Researcher: The target is an HNH nuclease domain-containing protein from the Sinorhizobium/Ensifer group, possibly just one domain of it: MRHYNGRCVVSNFAVAEVLEAAHIVPFSEDTQLRDDPRNGLLLRRDLHSLFDALMLSIHHKTGQLHVAPVLDNSPYSKLKGKVIRHFADRQLLKTHFQVFANKWSMEL

The starting binder is an antibody Fv: VH: QVQLVQSGSELKKPGASVKVSCKASEYTFGSVGINWVKQAPGQGFEWMGWILIMYPQATYAQGFTGRFVFSLDTSVSTAYLQISSLKAEDTATYYCANQVGNYIQYWGQGTTVTVSS VL: DVVMTQTPPSLPVNPGEPASISCRSSQSLLHSNGINNLHWYLQKPGQSPQLLIYKASNRASGVPDRFSGSGSGTDFTLKISWVEAEDVGVYFCSQKYYEYTTFGGGTKLEIK

Predicted structure:
Amino acid sequence: MRHYNGRCVVSNFAVAEVLEAAHIVPFSEDTQLRDDPRNGLLLRRDLHSLFDALMLSIHHKTGQLHVAPVLDNSPYSKLKGKVIRHFADRQLLKTHFQVFANKWSMEL
Amino acid sequence: QVQLVQSGSELKKPGASVKVSCKASEYTFGSVGINWVKQAPGQGFEWMGWILIMYPQATYAQGFTGRFVFSLDTSVSTAYLQISSLKAEDTATYYCANQVGNYIQYWGQGTTVTVSS
Amino acid sequence: DVVMTQTPPSLPVNPGEPASISCRSSQSLLHSNGINNLHWYLQKPGQSPQLLIYKASNRASGVPDRFSGSGSGTDFTLKISWVEAEDVGVYFCSQKYYEYTTFGGGTKLEIK
């Protein structure tokens, strides 16, 4: 989390009371994955909820933020295509993105 | 090759519950989720919904948002369909089927649930 | 919901004759990457369904060359170059739009 300078990687928001550490890949049975800073992103709480619900994802190669089509009429649609600077493992992001893309029938 | 093996057929009374299991022969790399499909006697297929494997979350088709619950036990590569408060209209064969990309690749053998007074 | 309309609902055919089954969707199934996300399944009598064609035109493993799929956008066709007795059953098309799958109503292929 300290790698992110106390800022949401998407919004750049820095108010600590609304920031959360989001796990990219679930870790309930993998203690090493739980503690790996490369399996984490610092996100504002609403963005964390959307990321966990597979309504946002970060492409592992381009770093671009993808937003689920059901959010097209929301303020979140303005985040589409934003390039995210992160310290996450690209294979972990690829895992999240592949499930996201399959959920929304995107780029397969 | 993935095989999906379902639990045996069941005869139930109205108001009872049933839990159908669907065991994958192995974790299938490339499978994103498990679909559940209803085929009433003499009818076509009705998609009930699916559950994602890596990020367990279920999506239910309209008409299946109440008495139907999908779940996973990844430690034994098994998906479950639970139907509560069984009605006569629940009499059908239920299939699990793996999702690969945007299509279903393999289907289980089906589990026939008969609801009879 | 994406509505899938299959025709005909019943298709009696003499062995050795060709067969053609149509599937039409209420919206385009052509993805921006050029792939049509329309799939075909066969349920033989007393069996569970099996994948025949995926992504409009790709035969699944073990499917004979006499089966072919074609079409794009909203109109798709499954063709059998010559029908054999083992081809009897119900043919279904399917698609997935976002998180929801829908099936066509089915076409029952029968030997005359």
């Amino acid at each position: 989390m300290r790698h992110y300078n106390g800022r949401c990687v998407v919004s750049n928001f820095a108010v600590a009371e609304v920031l959360e550490a989001a796990h990219i890949v679930p870790f309930s049975e993998d203690t090493q994955l739980r503690d790996d800073p490369r399996n984490g992103l610092l996100l504002r709480r609403d963005l964390h909820s959307l990321f966990d619900a597979l309504m946002l994802s970060i492409h592992h190669k381009t770093g671009q933020l993808h937003v689920a089509p059901v959010l097209d009429n929301s303020p979140y649609s303005k985040l589409k295509g934003k390039v995210i600077r992160h310290f996450a493992d690209r294979q972990l992001l690829k895992t999240h993105f592949q499930v996201f893309a399959n959920k929304w029938s995107m780029e397969l | 090759q993935v095989q999906l093996v379902q639990s045996g057929s069941e005869l139930k009374k109205p108001g009872a519950s049933v839990k159908v299991s669907c065991k994958a022969s192995e974790y299938t790399f490339g499978s994103v989720g498990i679909n559940w499909v209803k085929q009433a006697p003499g009818q076509g297929f009705e998609w009930m919904g699916w559950i994602l494997i890596m990020y367990p979350q279920a999506t239910y088709a309209q008409g299946f948002t109440g008495r139907f619950v999908f779940s996973l036990d990844t430690s034994v590569s098994t998906a479950y369909l639970q139907i509560s408060s069984l009605k006569a209209e629940d009499t059908a064969t239920y299939y699990c089927a793996n999702q690969v990309g945007n299509y279903i690749q393999y289907w289980g053998q089906g589990t026939t649930v008969t609801v009879s007074s | 919901d994406v509505v899938m309309t299959q025709t005909p609902p019943s298709l009696p055919v003499n062995p050795g004759e060709p067969a053609s089954i149509s599937c039409r969707s209420s919206q385009s199934l052509l993805h921006s990457n050029g792939i049509n996300n329309l799939h075909w399944y066969l349920q033989k009598p007393g069996q569970s369904p099996q994948l025949l064609i995926y992504k409009a035109s790709n035969r699944a493993s073990g499917v004979p060359d006499r089966f072919s799929g074609s079409g794009s956008g909203t109109d798709f066709t499954l063709k059998i170059s010559w029908v054999e007795a083992e081809d009897v059953g119900v043919y279904f098309c399917s698609q997935k739009y976002y998180e929801y799958t829908t099936f066509g109503g089915g076409t029952k292929l029968e030997i005359k």

How does it sit?

Modeller: Every structure here, like every gain, loss or lack of change, is a computed estimate rather than a measurement. Numbering is sequential along each chain; HC and LC mark the binder's heavy and light chains, and unmarked residues are the target's.

HC Tyr55 lies against Pro26, Leu54, His96 and Val99. HC Val32, HC Trp50, HC Leu52 and HC Gln57 meet the helix carrying Val99, Asn102 and Lys103, while the light chain follows the stretch from Asn102 to Leu108.

Researcher: What does LC Asn37Phe do? This CDR-L1 asparagine has no stable target contact.

Modeller: It is predicted to be tolerated, and the start remains the running best. The ring grazes Ser105 and Glu107, while HC Asn102 stops packing against Ser105, so gain and loss may cancel.

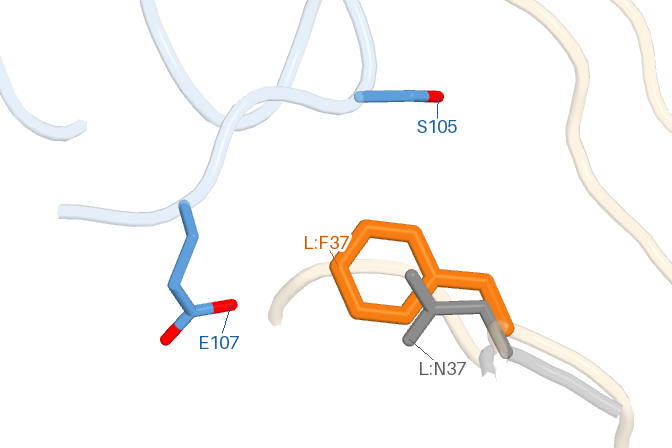
LC Asn37Phe beside Ser105 and Glu107, with the old side chain gray, the new one orange and target residues blue. Throughout, dashed lines are the polar contacts of just the one model drawn; a bond that most other predictions lack is treated as absent in the text.

Researcher: And HC Gly101Asp with LC Tyr98Asp? The glycine brushes Asn102 and Leu108; the tyrosine rests against Pro69 and Trp104, its backbone hydrogen-bonding to Ser105.

Modeller: The pair is predicted to be severely damaging. No reliable pose emerges. Placing carboxylates near nonpolar surfaces may be costly, but neither mutation can be singled out.

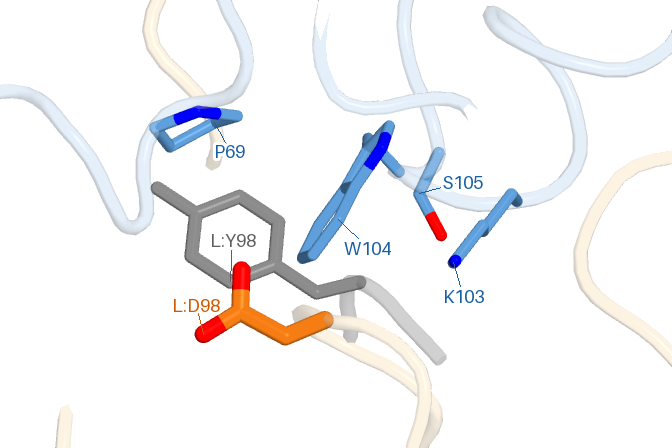
LC Tyr98Asp with target Pro69, Lys103, Trp104 and Ser105.

Researcher: Next come HC Met54Ile, LC Asn33Leu and LC Lys96Leu. The methionine skims Pro26, Thr95 and Val99. The asparagine hydrogen-bonds to the Leu108 backbone, and the lysine to Ser105 and the backbones of Asn102 and Lys103.

Modeller: This step is predicted to be very damaging, leaving the binder's placement uncertain. Leucine side chains cannot hydrogen-bond, so losing those polar links is a plausible cause.

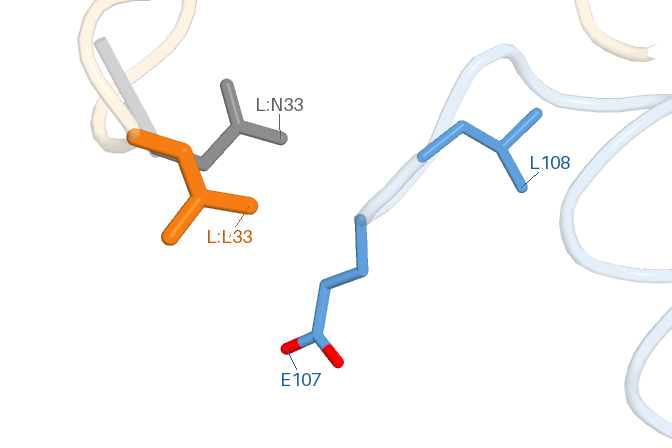
LC Asn33Leu, overlaid on the earlier pose, near target Glu107 and Leu108.

Researcher: What about HC Leu52Trp, HC Tyr55Phe and LC Tyr98Val? The leucine touches Val99, HC Tyr55 hydrogen-bonds to the Ile24 backbone besides its packing, and LC Tyr98 covers Pro69 and Trp104.

Modeller: Together they are predicted to be highly damaging, with no dependable pose. The missing hydroxyl, tryptophan's bulk or valine's short reach could each contribute.

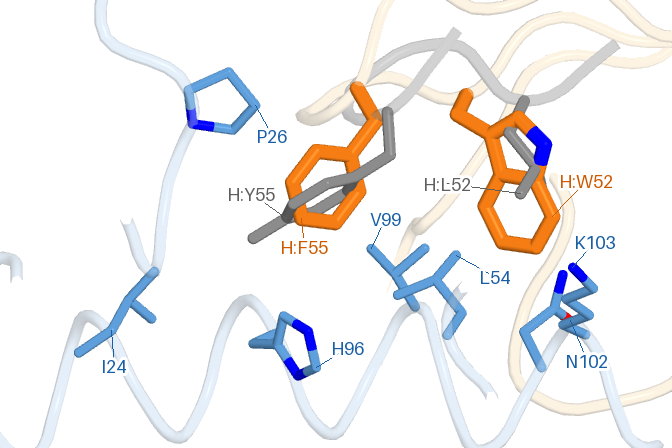
HC Tyr55Phe and HC Leu52Trp amid target residues including Ile24, Leu54 and Val99.

Researcher: Take HC Leu52Phe, HC Gln57Glu and LC Glu99Asp. The leucine meets Val99 and the glutamine hydrogen-bonds to Lys103. The glutamate lies along Lys103 and Trp104, bonding backbone to backbone with Lys103.

Modeller: These are predicted to be strongly damaging. Without a credible pose, contacts cannot explain why such modest-looking mutations cost so much.

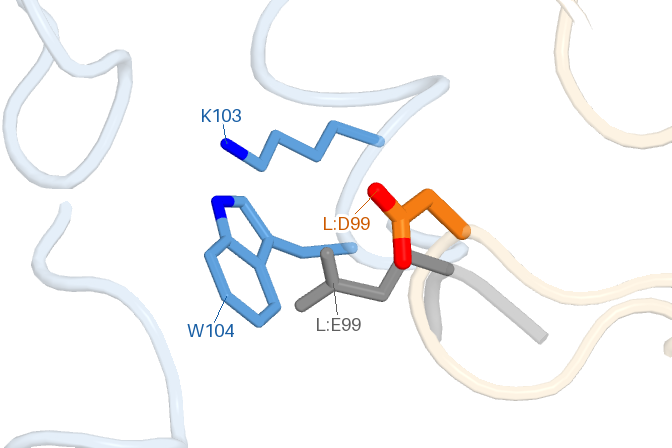
LC Glu99Asp beside target Lys103 and Trp104.

Researcher: How does LC Tyr98Gln fare alone, replacing the CDR-L3 ring against Pro69 and Trp104?

Modeller: It is predicted to be advantageous and becomes the running best. Glutamine keeps that packing and the backbone bond to Ser105. Elsewhere, HC Gln57 gains a hydrogen bond to the Asp52 backbone and contact with Ala53. Perhaps a slimmer, uncharged side chain lets the Fv settle differently while still reaching the same surface.

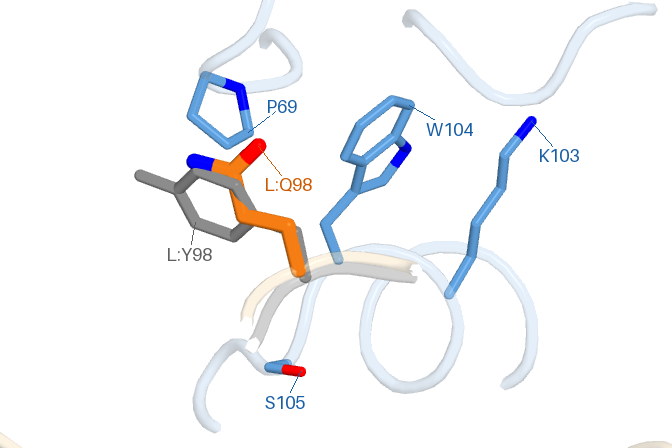
LC Tyr98Gln with target Pro69, Lys103, Trp104 and Ser105.

Researcher: On that design, what of HC Gln99Thr, HC Gly101Asn and LC Ile35Lys? The glycine brushes Asn102; the others have no consistent contact.

Modeller: The trio is predicted to be advantageous, and all are carried forward. In CDR-H3, HC Asn101 packs against Leu108, and its backbone hydrogen-bonds to target Asn102, which HC Thr99 grazes. HC Asn102 also gains packing and a backbone bond there, and HC Val32 reaches Val99. LC Lys35 finds no regular partner. A better-seated CDR-H3 seems likely, though no mutation is isolated.

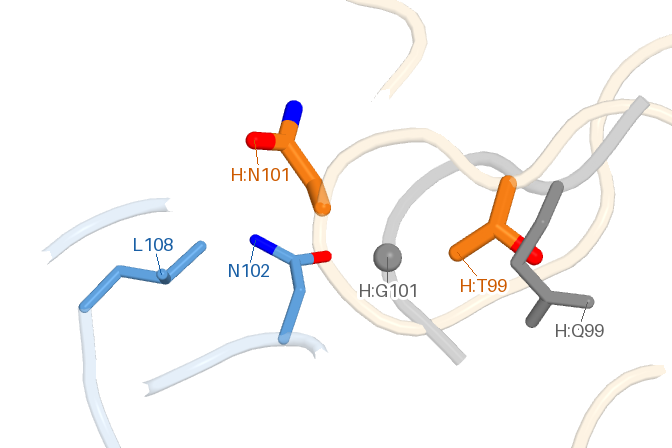
HC Gly101Asn and HC Gln99Thr near target Asn102 and Leu108.

Researcher: And LC His31Asn? In this design the histidine hydrogen-bonds to the Ser105 backbone.

Modeller: That is predicted to be tolerated, leaving the running best unchanged. Asparagine holds no lasting contact, suggesting the bond is dispensable in this setting.

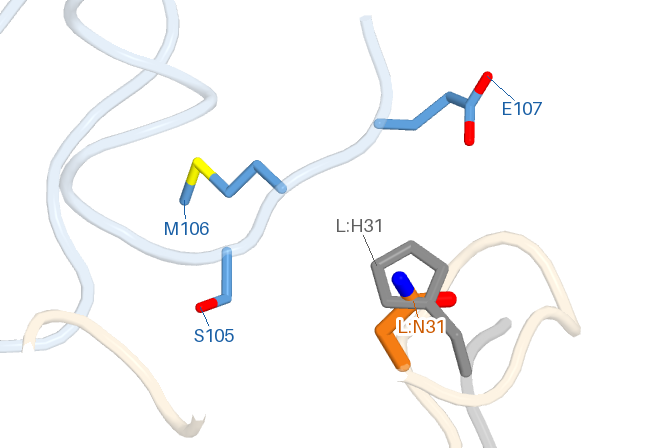
LC His31Asn beside target Ser105, Met106 and Glu107.

Researcher: Consider HC Tyr55Gln, LC Lys96His and LC Tyr97Asp. HC Tyr55 still bonds to Ile24 and meets Pro26, Leu54, His96 and Val99. The lysine bonds to Asn102, Lys103 and Ser105, and LC Tyr97 skims Ser105.

Modeller: The combination is predicted to be severely damaging and yields no trustworthy pose. It removes both a broadly packed ring and a long hydrogen-bond donor, and adds a negative charge; any of these might be responsible.

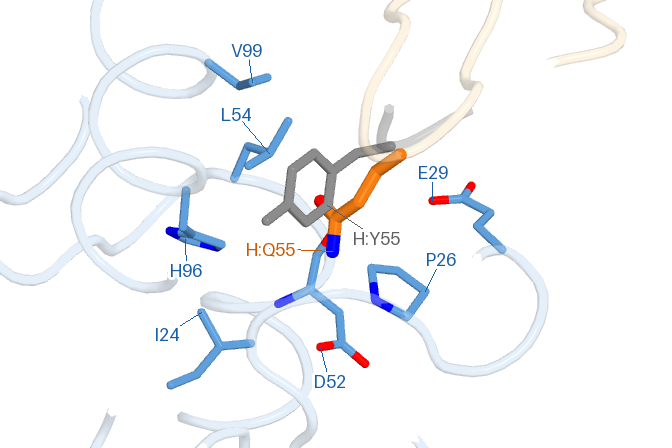
HC Tyr55Gln among target residues including Ile24, Pro26, Leu54 and His96.

Researcher: What happens with HC Leu52Phe, LC Gln98Tyr and LC Glu99Asp? The leucine now touches Lys103, the glutamine Pro69, Trp104 and Ser105, and the glutamate Lys103 and Trp104.

Modeller: They are predicted to be very damaging. Phenylalanine adds Leu54 and Val99 as neighbours, and tyrosine keeps the glutamine's contacts, but the shorter aspartate loses Trp104. The step undoes an earlier gain and shares its other mutations with another badly damaging set, making them suspects without separating them. Extra contacts need not mean improvement.

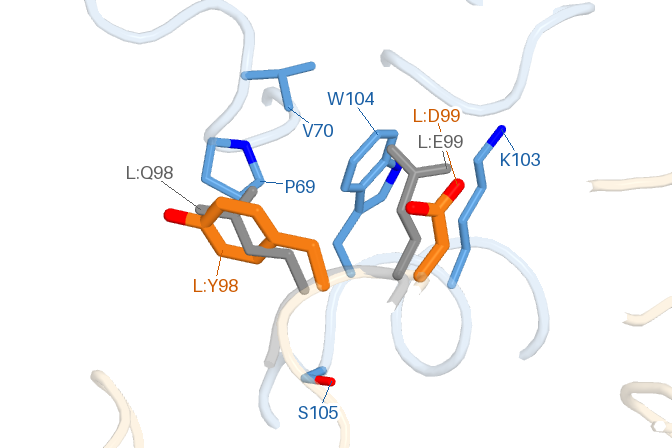
LC Gln98Tyr and LC Glu99Asp near target Pro69, Val70 and Lys103 to Ser105.

Researcher: How about HC Val100Asp with LC Leu29Val? The valine lightly touches Asn102, and the leucine has no stable contact.

Modeller: Predicted to be advantageous, this pair joins the running best. The aspartate still only grazes Asn102 and LC Val29 gains no partner, so the contacts do not explain the improvement.

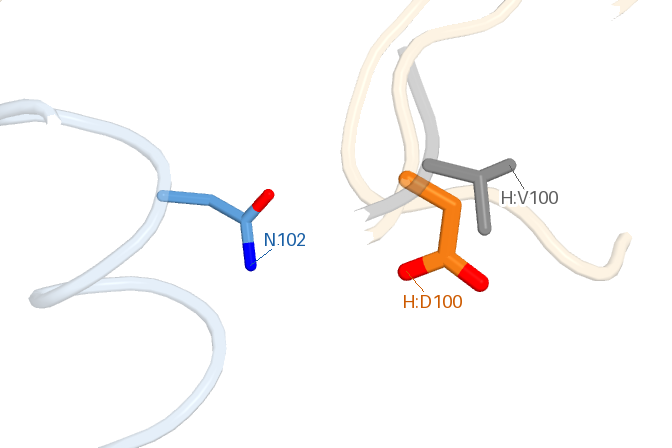
HC Val100Asp beside target Asn102.

Researcher: And HC Thr99Gly, where the threonine just brushes Asn102?

Modeller: This mutation is predicted to be damaging, so threonine stays. The light touch disappears, and LC His31 stops packing against Glu107. Glycine's flexibility may loosen CDR-H3.

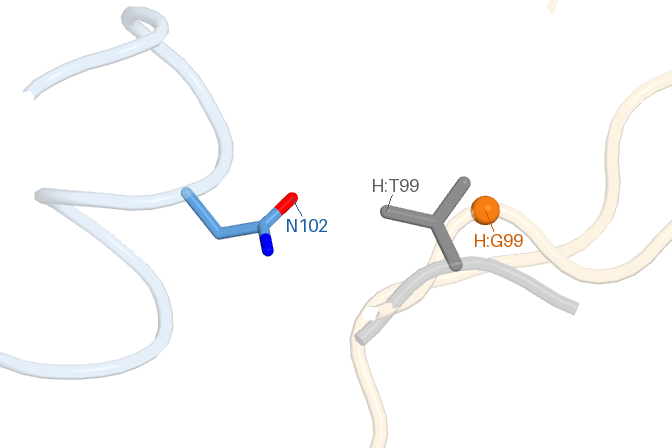
HC Thr99Gly beside target Asn102.

Researcher: What does LC Asn33Glu do? The asparagine rests against Glu107.

Modeller: It is predicted to be tolerated, but is not kept. Glutamate still meets Glu107, bringing like charges close, while LC His31 loses its packing with Met106 and Glu107. Solvent around the target's tail may soften the repulsion.

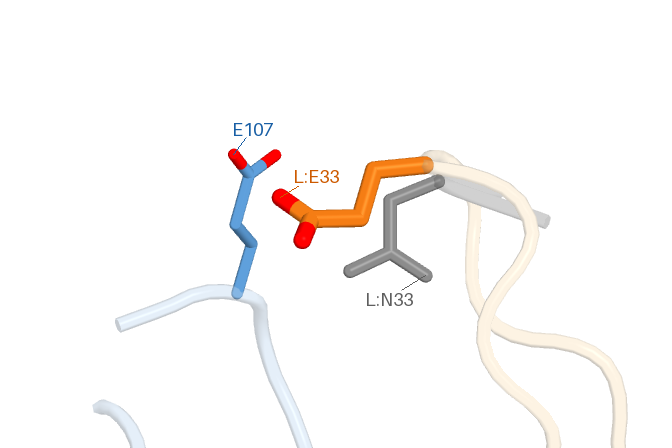
LC Asn33Glu beside target Glu107.

Researcher: Suppose LC His31Asn and LC Asn37Phe come together. The histidine now bonds to the Ser105 and Glu107 backbones and lies against Met106 and Glu107; the asparagine skims Ser105.

Modeller: The pairing is predicted to be damaging, though each was tolerated in an earlier design. LC Asn31 keeps only the Ser105 bond. The ring packs against Ser105, to which the LC Lys96 backbone gains a bond, but HC Leu52 loses Lys103 and LC Gln98 loses Trp104. Those scattered losses may outweigh the gains.

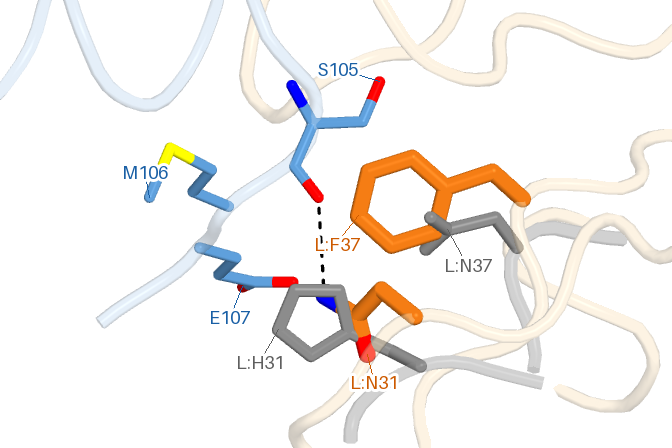
LC His31Asn and LC Asn37Phe with target Ser105, Met106 and Glu107.

Researcher: And LC His31Asn and LC Asn37Phe plus LC Asn36Ser, at a position without a regular target contact?

Modeller: That set is predicted to be tolerated; the running best stands. LC Asn31 hydrogen-bonds to Glu107, and the ring meets Ser105 and Met106, while HC Leu52 and LC Lys96 lose their links to Lys103. Serine makes no stable contact, so it presumably offsets the pair's cost through loop shape.

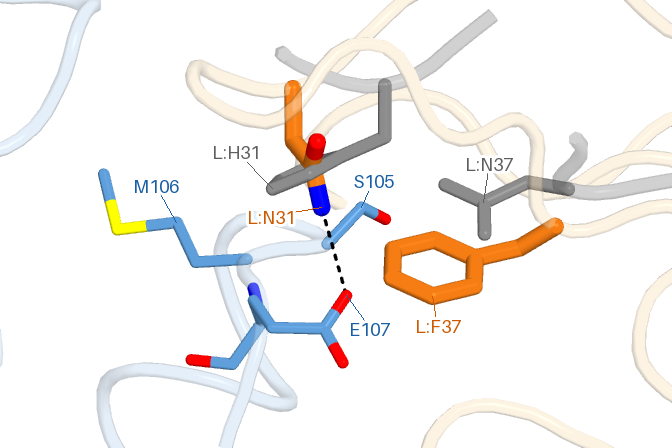
LC His31Asn and LC Asn37Phe in the serine-containing variant, near target Ser105, Met106 and Glu107.

Researcher: What of HC Ile104Met, LC Asn33Glu and LC Asn37Phe? The isoleucine has no consistent contact, LC Asn33 meets Glu107, and LC Asn37 grazes Ser105.

Modeller: These are predicted to be tolerated and are not carried forward. Methionine gains no partner, glutamate lies against Met106 and Glu107, and the ring against Ser105 and Met106. Glu107 gains contact with LC Lys35 and a salt bridge to LC Lys55, but LC His31 loses its packing and LC Lys96 its bond to Lys103. It looks like an even trade.

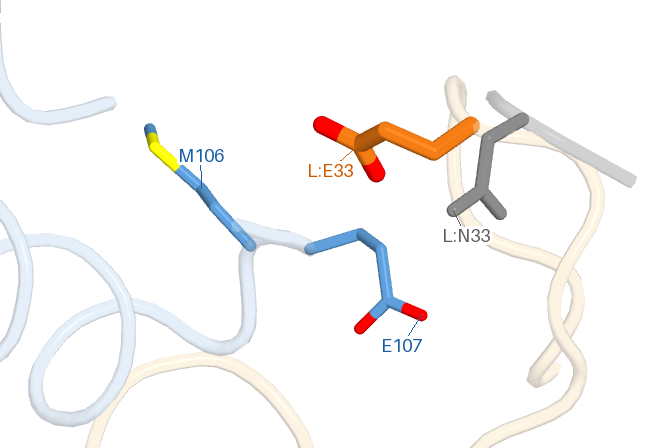
LC Asn33Glu beside target Met106 and Glu107.

Researcher: Which design is best overall?

Modeller: The one carrying HC Gln99Thr, HC Val100Asp, HC Gly101Asn, LC Leu29Val, LC Ile35Lys and LC Tyr98Gln: VH: QVQLVQSGSELKKPGASVKVSCKASEYTFGSVGINWVKQAPGQGFEWMGWILIMYPQATYAQGFTGRFVFSLDTSVSTAYLQISSLKAEDTATYYCANTDNNYIQYWGQGTTVTVSS VL: DVVMTQTPPSLPVNPGEPASISCRSSQSVLHSNGKNNLHWYLQKPGQSPQLLIYKASNRASGVPDRFSGSGSGTDFTLKISWVEAEDVGVYFCSQKYQEYTTFGGGTKLEIK

Together these are predicted to be strongly advantageous over the start, with moderate confidence in the modelled interface.

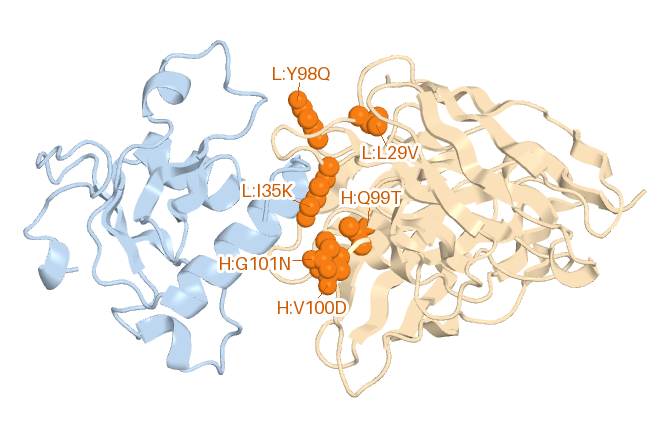
The whole final complex, with the target pale blue, the binder pale orange and side chains that differ from the start as orange spheres.

Researcher: So what does this target want from a binder?

Modeller: The predictions favor aromatic packing beside the helix and hydrogen bonds along Asn102 to Glu107, many involving backbone. The best design keeps HC Tyr55, bonding to Ile24 and packed among Pro26, Leu54, His96 and Val99, with HC Trp50 and HC Leu52 against Lys103. It also keeps a long donor at LC Lys96 and enough reach at LC Glu99 to meet Trp104. None of these was changed alone, so their individual importance is inferred.

At LC position 98, glutamine is favored over tyrosine. In CDR-H3, threonine is favored over glycine at HC position 99, while HC Asp100 and HC Asn101 have support only within combinations. CDR-L1 accepts more variety, though added packing there brings no clear gain.

The predictions argue against combinations that strip the hydrogen-bonding groups from HC Tyr55 or LC Lys96, enlarge HC Leu52 while shortening LC Glu99, or put aspartate at both HC position 101 and LC position 98.